A phenylalanine on a strand, flanked in sequence by acidic residues and lying near the nonpolar side chains of a helix, marks the binding site on this bacterial DUF4258 domain-containing protein. The binder is an antibody Fv. Every structure and outcome described here is a computed prediction, plausible but untested.

Target: MTGGDALDEFAFSRHAREEIQRRNIAESEVVAVLRQPEQVVPGHGGLQVYQSRIPVQGKQFLLRLVVNDAVDPAVVVTVYRTSKIDKYWRSE

Starting design: VH: QVQLVQSGAEVRKPGASVKVSCKASGDTSISMIISWVRQAPGQGLEWMGSILPIFGITAYAQKFQGRVTITADESTSTAYMELSSLRSEDTAIYYCARSRLRNPYFSSWGKGTLVTVSS VL: DIQMTQSPSTLSASIGDRVTITCRASEGISNNLAWYQQKPGKAPKLLIYKASNLASGAPSRFSGSGSGTDFTLTISSLQPDDFATYYCQQDYSDLLTFGGGTKLEIK

This is the structural model for those sequences.
């Protein structure tokens, strides 16, 4: 039922909220990824990563949201974007 | 389950503004969305706008753009809707409703706030 | 904005009848459609979500179907408690819109 299934509600850790601001990540894009991630892949320590490709000034980045979905509501633990898409993108 | 408690009925004159509150309690979430829907006497439901309080992200129906302001106070789990430049056709019941981040249908509704605009 | 057209605007039916109400979107909305029931003097109540899923607490005689632009709410055997106004609503766009409503009256 879980483990990649869509979740309805999310909390944000203090660290995740700070990282969104510090890294100048658009909150609307964070919300978009939570609503409809292109992929949900396994992360470190049993966490899940919700990820989507986003354009930043004409270059593609991967926006990655690290989610602990073992709790209710699920918690977004951290957020970052990376240009190293191939490192994290699941080929299916 | 979420309970939504709205502020009491209001009477205003044309040209004034009104501000209605909606306090969420129960199984609330900081990622929940609060929306405002009005219903004039004998008429249908009309979505006015929505807010995601955690980030203050809003959306407004084109009809109300420029006249409606939706805000939220995350610490008190309260959303507000302010409608300005009131006219008699703004007489309606104003509902707040809750949806979840991924499921935008309205699972919980407030009981409504009657706003009457008359001279 | 995505326009939602409900028909009929008023429907008369008898207890025990099978009732259908339709809702048409001006563009494709996949299954992103909800149905609400509203009784006089009361707030609307969620009945169907994602076109076909019965909301918790809604009677099993209610069902929803459709995808794309054309949607139907069906009541298999009308009961006294079902005389109300029904609204469809698209939730595909972040600019939400309701249909005009269908008032279901006792014949």
């Amino acid at each position: 039922m879980t483990g990649g299934d869509a979740l309805d509600e999310f909390a944000f850790s203090r660290h995740a909220r700070e990282e969104i601001q510090r890294r100048n990540i658009a909150e609307s894009e964070v919300v978009a990824v939570l609503r409809q991630p292109e992929q949900v892949v396994p992360g470190h320590g049993g966490l899940q990563v919700y990820q989507s490709r986003i354009p930043v000034q004409g270059k593609q980045f991967l926006l990655r949201l690290v989610v602990n979905d073992a709790v209710d509501p699920a918690v977004v633990v951290t957020v970052y974007r990376t240009s190293k898409i191939d490192k994290y993108w699941r080929s299916e | 389950q979420v309970q939504l408690v709205q502020s009491g009925a209001e009477v205003r004159k044309p040209g004034a503004s009104v501000k209605v509150s909606c306090k969420a309690s129960g199984d609330t979430s900081i990622s929940m969305i609060i929306s405002w829907v009005r219903q004039a006497p004998g008429q249908g439901l009309e979505w006015m706008g929505s807010i995601l309080p955690i980030f203050g992200i809003t959306a407004y129906a084109q009809k109300f753009q420029g006249r409606v302001t939706i805000t939220a106070d995350e610490s008190t789990s309260t959303a507000y809707m302010e409608l300005s430049s009131l006219r008699s056709e703004d007489t309606a019941i104003y509902y707040c409703a809750r949806s979840r981040l991924r499921n935008p249908y309205f699972s919980s509704w407030g009981k409504g706030t009657l706003v009457t605009v008359s001279s | 904005d995505i326009q939602m057209t409900q028909s009929p605007s008023t429907l008369s039916a008898s207890i025990g009848d099978r009732v259908t109400i339709t809702c048409r979107a001006s563009e494709g909305i996949s299954n992103n459609l909800a149905w609400y029931q509203q009784k006089p003097g009361k707030a609307p109540k969620l009945l169907i979500y994602k076109a076909s899923n019965l909301a918790s607490g809604a009677p099993s005689r209610f069902s929803g179907s459709g995808s794309g632009t054309d949607f139907t709410l069906t009541i298999s055997s009308l009961q006294p408690d079902d005389f109300a106004t029904y609204y469809c609503q698209q939730d595909y766009s972040d600019l939400l819109t309701f249909g005009g409503g269908t008032k279901l009256e006792i014949k």

That phenylalanine is Phe12, and its acidic neighbours are Asp8 and Glu9. Binder residues carry the prefix H: (heavy chain) or L: (light chain), and target residues carry none. Numbering is sequential along each chain. The template is the best design so far, initially the starting one.

## Trial 1: H:Ile33, H:Arg100 and H:Leu101

Leucine replaces H:Ile33, which grazes Arg35; tyrosine replaces H:Arg100, which forms a salt bridge with Glu9; and phenylalanine replaces H:Leu101, which rests against Phe10, Leu34 and Arg35. Carrying these edits, the binder is predicted to attach far less firmly, so the template stands. The salt bridge disappears, as do backbone hydrogen bonds between CDR-H3 and Asp8. The loop may have shifted, but no single edit can be blamed.

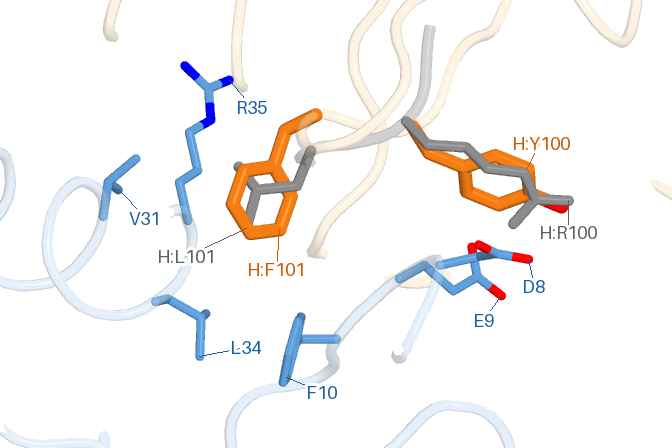
Phenylalanine in place of H:Leu101 and tyrosine in place of H:Arg100 near Asp8, Glu9, Leu34 and Arg35, with old side chains gray, new ones orange and target residues blue. Throughout, dashed lines are the polar contacts of just the one model drawn; the description keeps to bonds found in a majority of the models.

## Trial 2: H:Ile57

This trial puts tyrosine in place of H:Ile57, a CDR-H2 residue lying against Glu27 and Ser28. The variant is expected to bind much worse and is set aside. It has no reliable modelled placement, so one can only infer that a long aromatic side chain fits poorly against this helix.

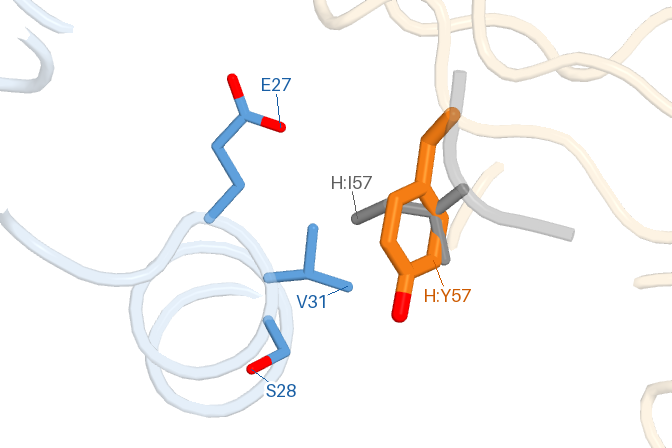
Tyrosine in place of H:Ile57, with Glu27, Ser28 and Val31.

## Trial 3: H:Ser29, H:Ser31 and H:Arg102

Arginines replace H:Ser29 and H:Ser31, which hydrogen-bond to Glu9 and the Phe10 backbone respectively. Glycine replaces H:Arg102, which lies along Ala6, Leu7, Asp8 and Phe10. The model says these edits greatly weaken the interface, and none is kept. The arrangement of the complex is uncertain; crowding in CDR-H1 and lost packing in CDR-H3 are both possible causes.

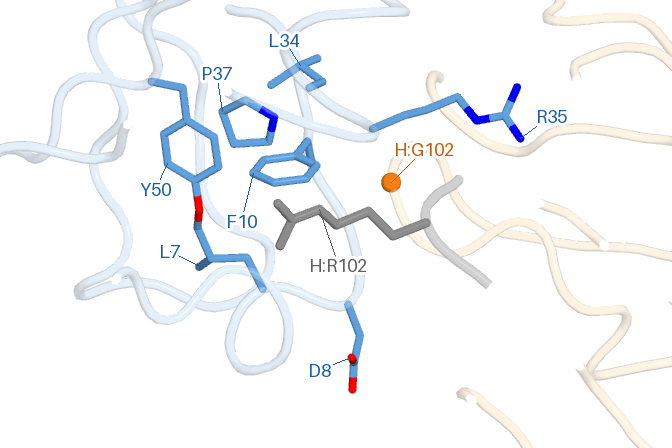
Glycine in place of H:Arg102, with Leu7, Asp8, Phe10 and Leu34.

## Trial 4: H:Pro104

Arginine takes the place of H:Pro104, a CDR-H3 residue with no lasting target contact. Introducing it raises the predicted affinity, and the variant becomes the template. The new side chain sits near the like-charged Arg35, which does not explain the gain. Elsewhere, H:Ser31 pairs backbone to backbone with Phe10, and H:Ile30 meets Glu9 and Pro73. Removing proline's constraint may let the loops settle differently.

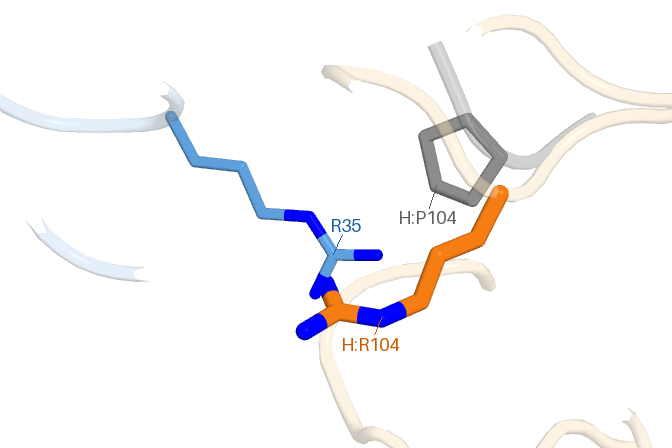
Arginine in place of H:Pro104, with Arg35.

## Trial 5: H:Arg102

Here asparagine stands in place of H:Arg102, which now forms a salt bridge with Asp8, packs against Phe10 and hydrogen-bonds to the Leu34 backbone. Predicted binding is impaired, and arginine stays. Asparagine finds hydrogen bonds to the backbones of Leu7 and Arg35 but gives up Phe10 and Leu34. It probably lacks arginine's combination of reach and charge.

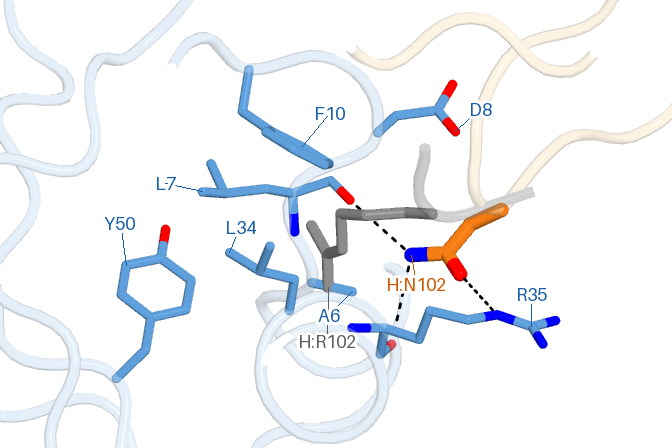
Asparagine in place of H:Arg102, with Leu7, Asp8, Phe10, Leu34 and Arg35.

## Trial 6: H:Phe55, H:Arg100 and L:Tyr49

Tyrosine replaces H:Phe55, which nestles among Phe12, Ile20, Glu27 and Val31. Glutamine replaces H:Arg100, a partner of Glu9, and leucine replaces framework residue L:Tyr49, which brushes Asp5. With these edits the binder should attach far less firmly, according to the model, and the template is unchanged. No dependable pose emerges. A hydroxyl could be costly in the largely nonpolar patch around Phe12, though this trial cannot isolate that effect.

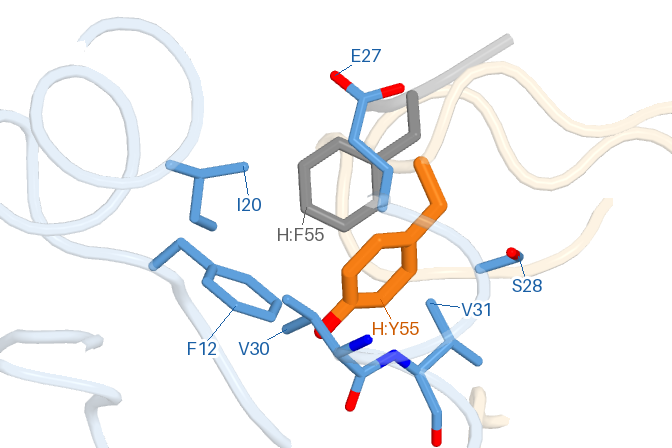
Tyrosine in place of H:Phe55, laid onto the earlier design's pose, with Phe12, Ile20, Glu27 and Val31.

## Trial 7: H:Ser31, H:Arg98 and H:Asn103

Tryptophan replaces H:Ser31, the backbone partner of Phe10; histidine replaces H:Arg98, which makes a salt bridge with Glu9; and arginine replaces H:Asn103, which just reaches Asp8. The variant is predicted to bind much worse and is dropped. Tryptophan spreads over Glu9, Phe10, Phe12 and Leu34, but H:Ile30 and H:Ile54 lose packing. Histidine holds no steady contact, and the new arginine only skims Asp8 and Arg35. Displaced neighbours and the missing salt bridge may both contribute.

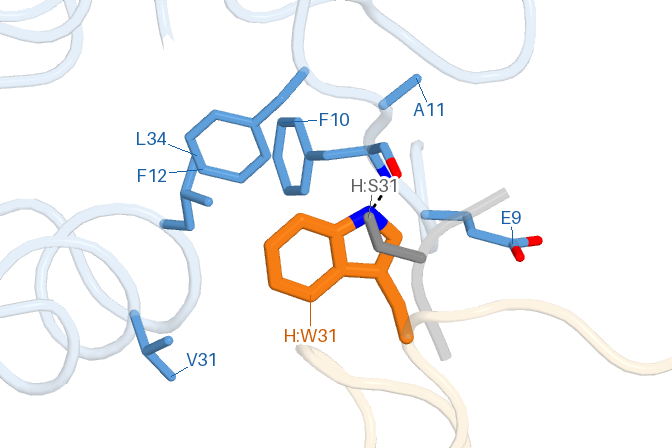
Tryptophan in place of H:Ser31, with Glu9, Phe10, Phe12 and Leu34.

## Trial 8: H:Leu101

The edit is methionine in place of H:Leu101, which touches Phe12 and Leu34 while its backbone hydrogen-bonds to Arg35. In the model this weakens the interface, so leucine remains. Methionine keeps the hydrogen bond but trades Phe12 for Val31, and H:Arg102 loses its salt bridge to Asp8. Leucine's compact, branched shape may suit this hydrophobic surface better.

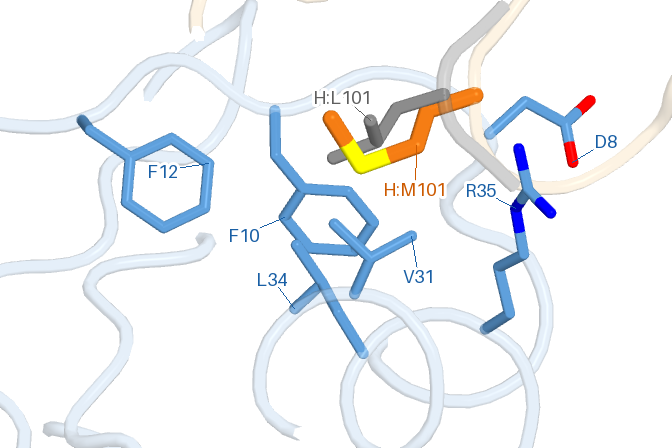
Methionine in place of H:Leu101, with Phe12, Val31, Leu34 and Arg35.

## Trial 9: H:Arg100

Tyrosine in place of H:Arg100 is now tested alone; the arginine lies against Asp8 and pairs with Glu9. Introducing it keeps the predicted affinity about the same, and the template is retained. Tyrosine packs against both acidic residues without a salt bridge, while H:Tyr105 gains a hydrogen bond to Asp8. A positive charge therefore seems dispensable here.

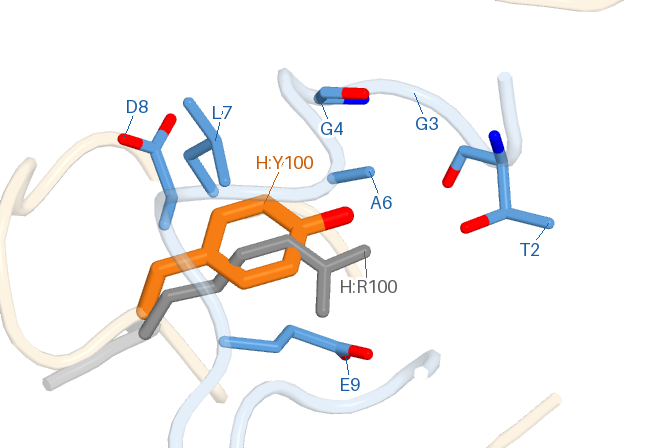
Tyrosine in place of H:Arg100, with Leu7, Asp8 and Glu9.

## Trial 10: H:Arg98

Glutamate takes the place of H:Arg98, the other arginine paired with Glu9. Computed binding is impaired, and the edit is discarded. Glutamate makes no stable contact, and H:Ser31 loses its backbone pairing with Phe10. The charge reversal probably turns attraction to Glu9 into repulsion.

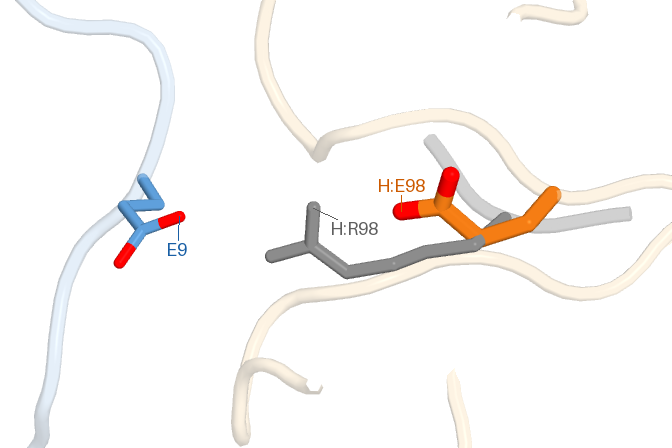
Glutamate in place of H:Arg98, with Glu9.

## Trial 11: H:Phe55

This trial sets tryptophan in place of H:Phe55, amid Phe12, Ile20, Glu27 and Val31. Carrying it, the binder is expected to attach less firmly, so phenylalanine stays. Tryptophan keeps those contacts and adds Val30, but H:Leu52 comes away from Val31. The larger ring may overfill the patch at its neighbour's expense.

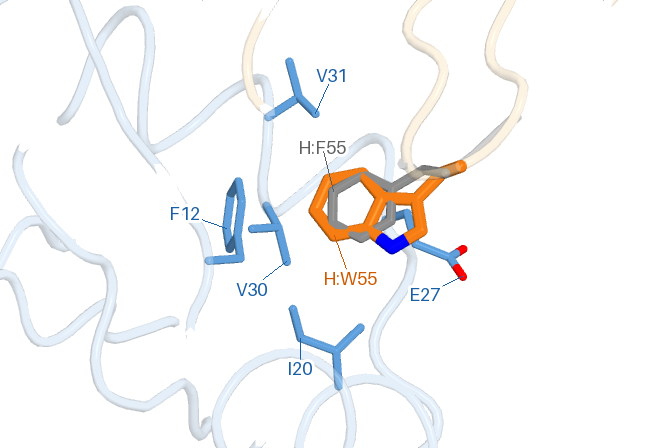
Tryptophan in place of H:Phe55, with Phe12, Ile20, Glu27, Val30 and Val31.

## Trial 12: H:Arg100

Serine is put in place of H:Arg100, removing the long side chain that meets Asp8 and Glu9. The variant is predicted to bind better and becomes the template. Serine hydrogen-bonds to the Asp8 backbone, and H:Tyr105 also bonds to Asp8, although H:Arg102 loses its salt bridge there. Tyrosine at position 100 brought the same changes in these neighbours without a gain, so the benefit may lie in serine's small size and its own hydrogen bond.

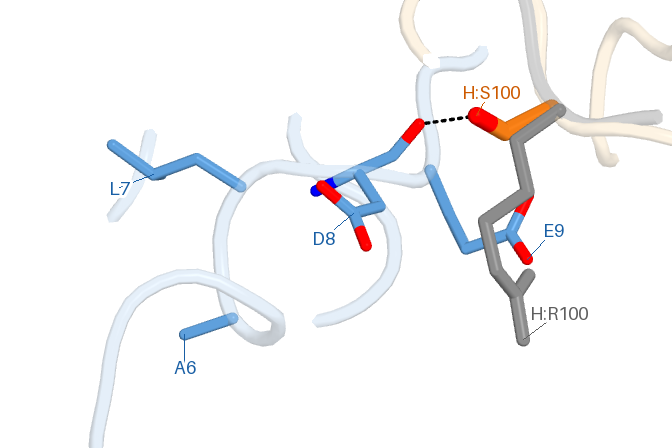
Serine in place of H:Arg100, with Leu7, Asp8 and Glu9.

## Trial 13: H:Leu101

Phenylalanine in place of H:Leu101 returns as a single edit. In this template, leucine's only steady contact is its backbone hydrogen bond to Arg35. The model indicates a weaker interface, and leucine is kept. The ring reaches Phe10, Val31, Leu34 and Arg35, but H:Ser100 loses its hydrogen bond to Asp8, and H:Ile30 leaves Glu9 and Pro73. As with methionine, a differently shaped side chain appears to disturb the surrounding fit.

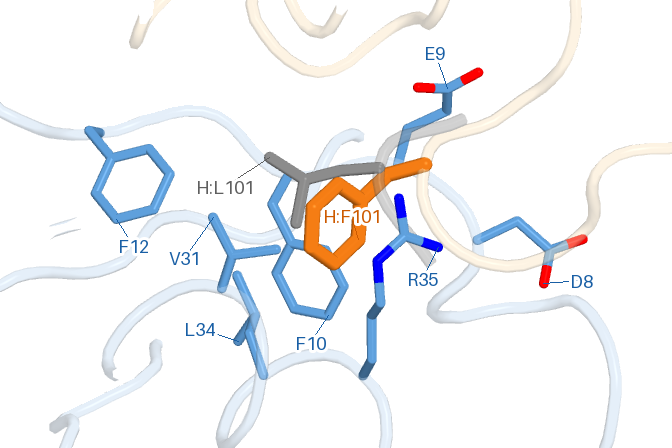
Phenylalanine in place of H:Leu101, with Asp8, Phe10, Val31, Leu34 and Arg35.

## Trial 14: H:Phe55, H:Arg98 and H:Leu101

Glycine replaces H:Phe55 in the Phe12 patch, phenylalanine replaces H:Arg98 opposite Glu9, and isoleucine replaces H:Leu101 beside Arg35. Introducing them sharply lowers the predicted affinity, and the template stands. The model cannot place this variant with confidence. Losing an aromatic anchor and a salt bridge together is a plausible cause, though the individual effects are unresolved.

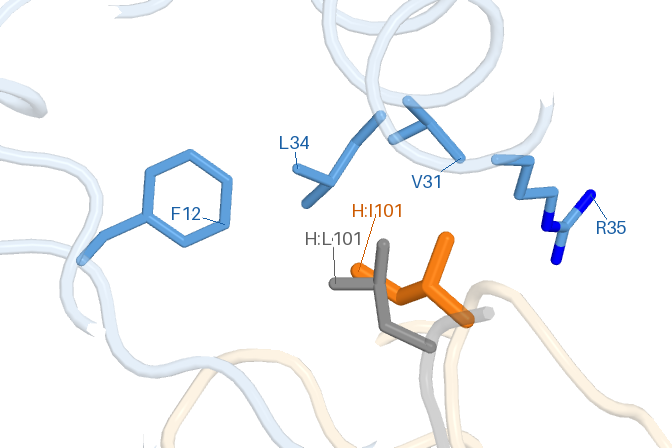
Isoleucine in place of H:Leu101, laid onto the earlier design's pose, with Phe12, Val31, Leu34 and Arg35.

## Trial 15: H:Ile30, H:Ile33 and L:Asp91

Methionine replaces H:Ile30, which lies against Glu9 and Pro73; valine replaces H:Ile33, at the fringe of Arg35; and threonine replaces L:Asp91, a CDR-L3 residue without steady target contact. Predicted binding is improved, and all these edits enter the template. Each position keeps much the same contacts, while H:Ser29 gains Pro73, H:Arg102 regains packing on Asp8 and H:Tyr105 loses its hydrogen bond. Subtle loop adjustments may be responsible, but no one edit can be credited.

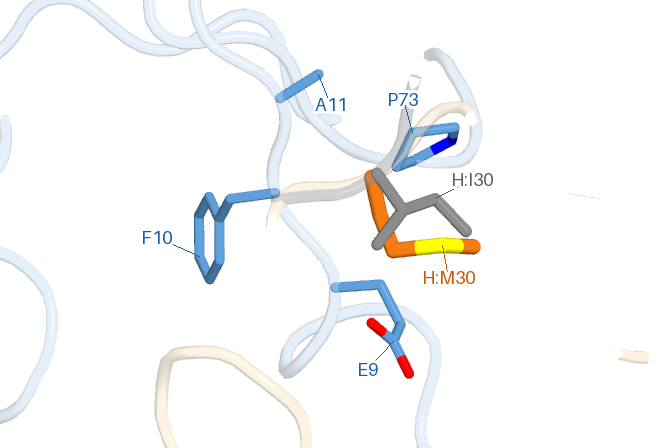
Methionine in place of H:Ile30, with Glu9, Phe10, Ala11 and Pro73.

## Trial 16: H:Arg102

Tyrosine takes the place of H:Arg102, which packs against Asp8 and Phe10 and hydrogen-bonds to the backbones of Leu34 and Arg35. With it, the binder is predicted to attach far less firmly, and arginine is retained. Tyrosine packs broadly and keeps the bond to Leu34, but loses that to Arg35, while CDR-H1 moves off Pro73. Taken with asparagine, this suggests a need for a long, flexible, positively charged hydrogen-bond donor.

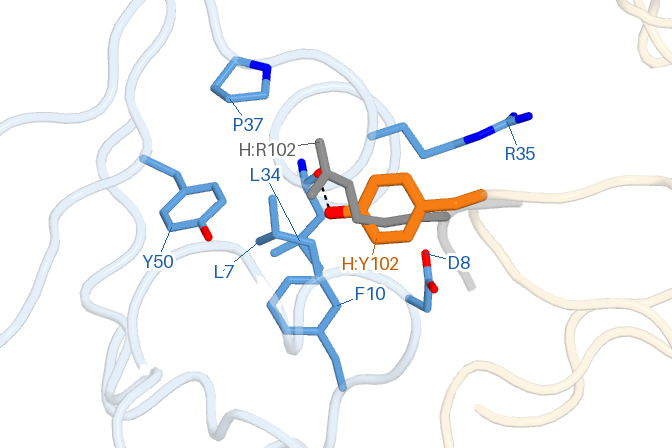
Tyrosine in place of H:Arg102, with Asp8, Phe10, Leu34 and Arg35.

## The resulting design and its target

The best design is that of trial 15, carrying H:Met30, H:Val33, H:Ser100, H:Arg104 and L:Thr91. Its modelled interface is confident, and it is predicted to bind far better than the starting design.

Final design: VH: QVQLVQSGAEVRKPGASVKVSCKASGDTSMSMVISWVRQAPGQGLEWMGSILPIFGITAYAQKFQGRVTITADESTSTAYMELSSLRSEDTAIYYCARSSLRNRYFSSWGKGTLVTVSS VL: DIQMTQSPSTLSASIGDRVTITCRASEGISNNLAWYQQKPGKAPKLLIYKASNLASGAPSRFSGSGSGTDFTLTISSLQPDDFATYYCQQTYSDLLTFGGGTKLEIK

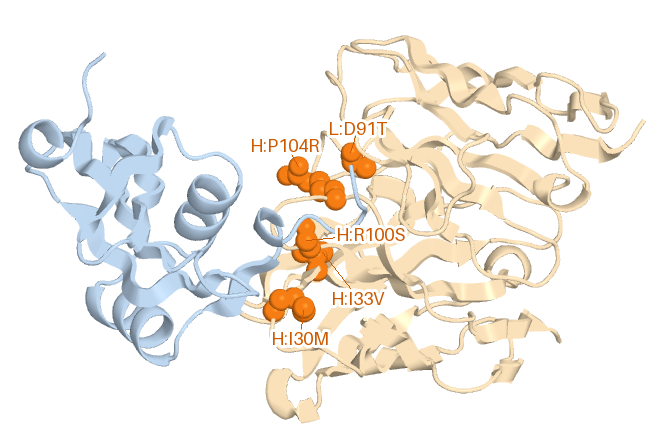
The whole final complex, with the target pale blue, the binder pale orange and side chains that differ from the start as orange spheres.

The predictions favor closely fitted nonpolar side chains around Phe12, Val31 and Leu34: phenylalanine at H:55 and leucine at H:101, supported by H:Leu52, H:Ile54 and H:Ile57. They favor arginine at H:98 for Glu9 and at H:102 for Asp8, Phe10 and the backbone of Leu34 and Arg35. A small polar residue suits H:100, and arginine outperforms proline at H:104. The backbone pairing of H:Ser31 with Phe10 and the salt bridges from H:Glu74 to Arg17 and L:Asp94 to Arg35 also support the modelled interface, though none is tested alone.

The predictions disfavor a negative charge facing Glu9, methionine at H:101, asparagine at H:102, and added aromatic bulk at H:55, H:57, H:101 or H:102. At this site, a larger side chain often gains contacts of its own while costing its neighbours theirs.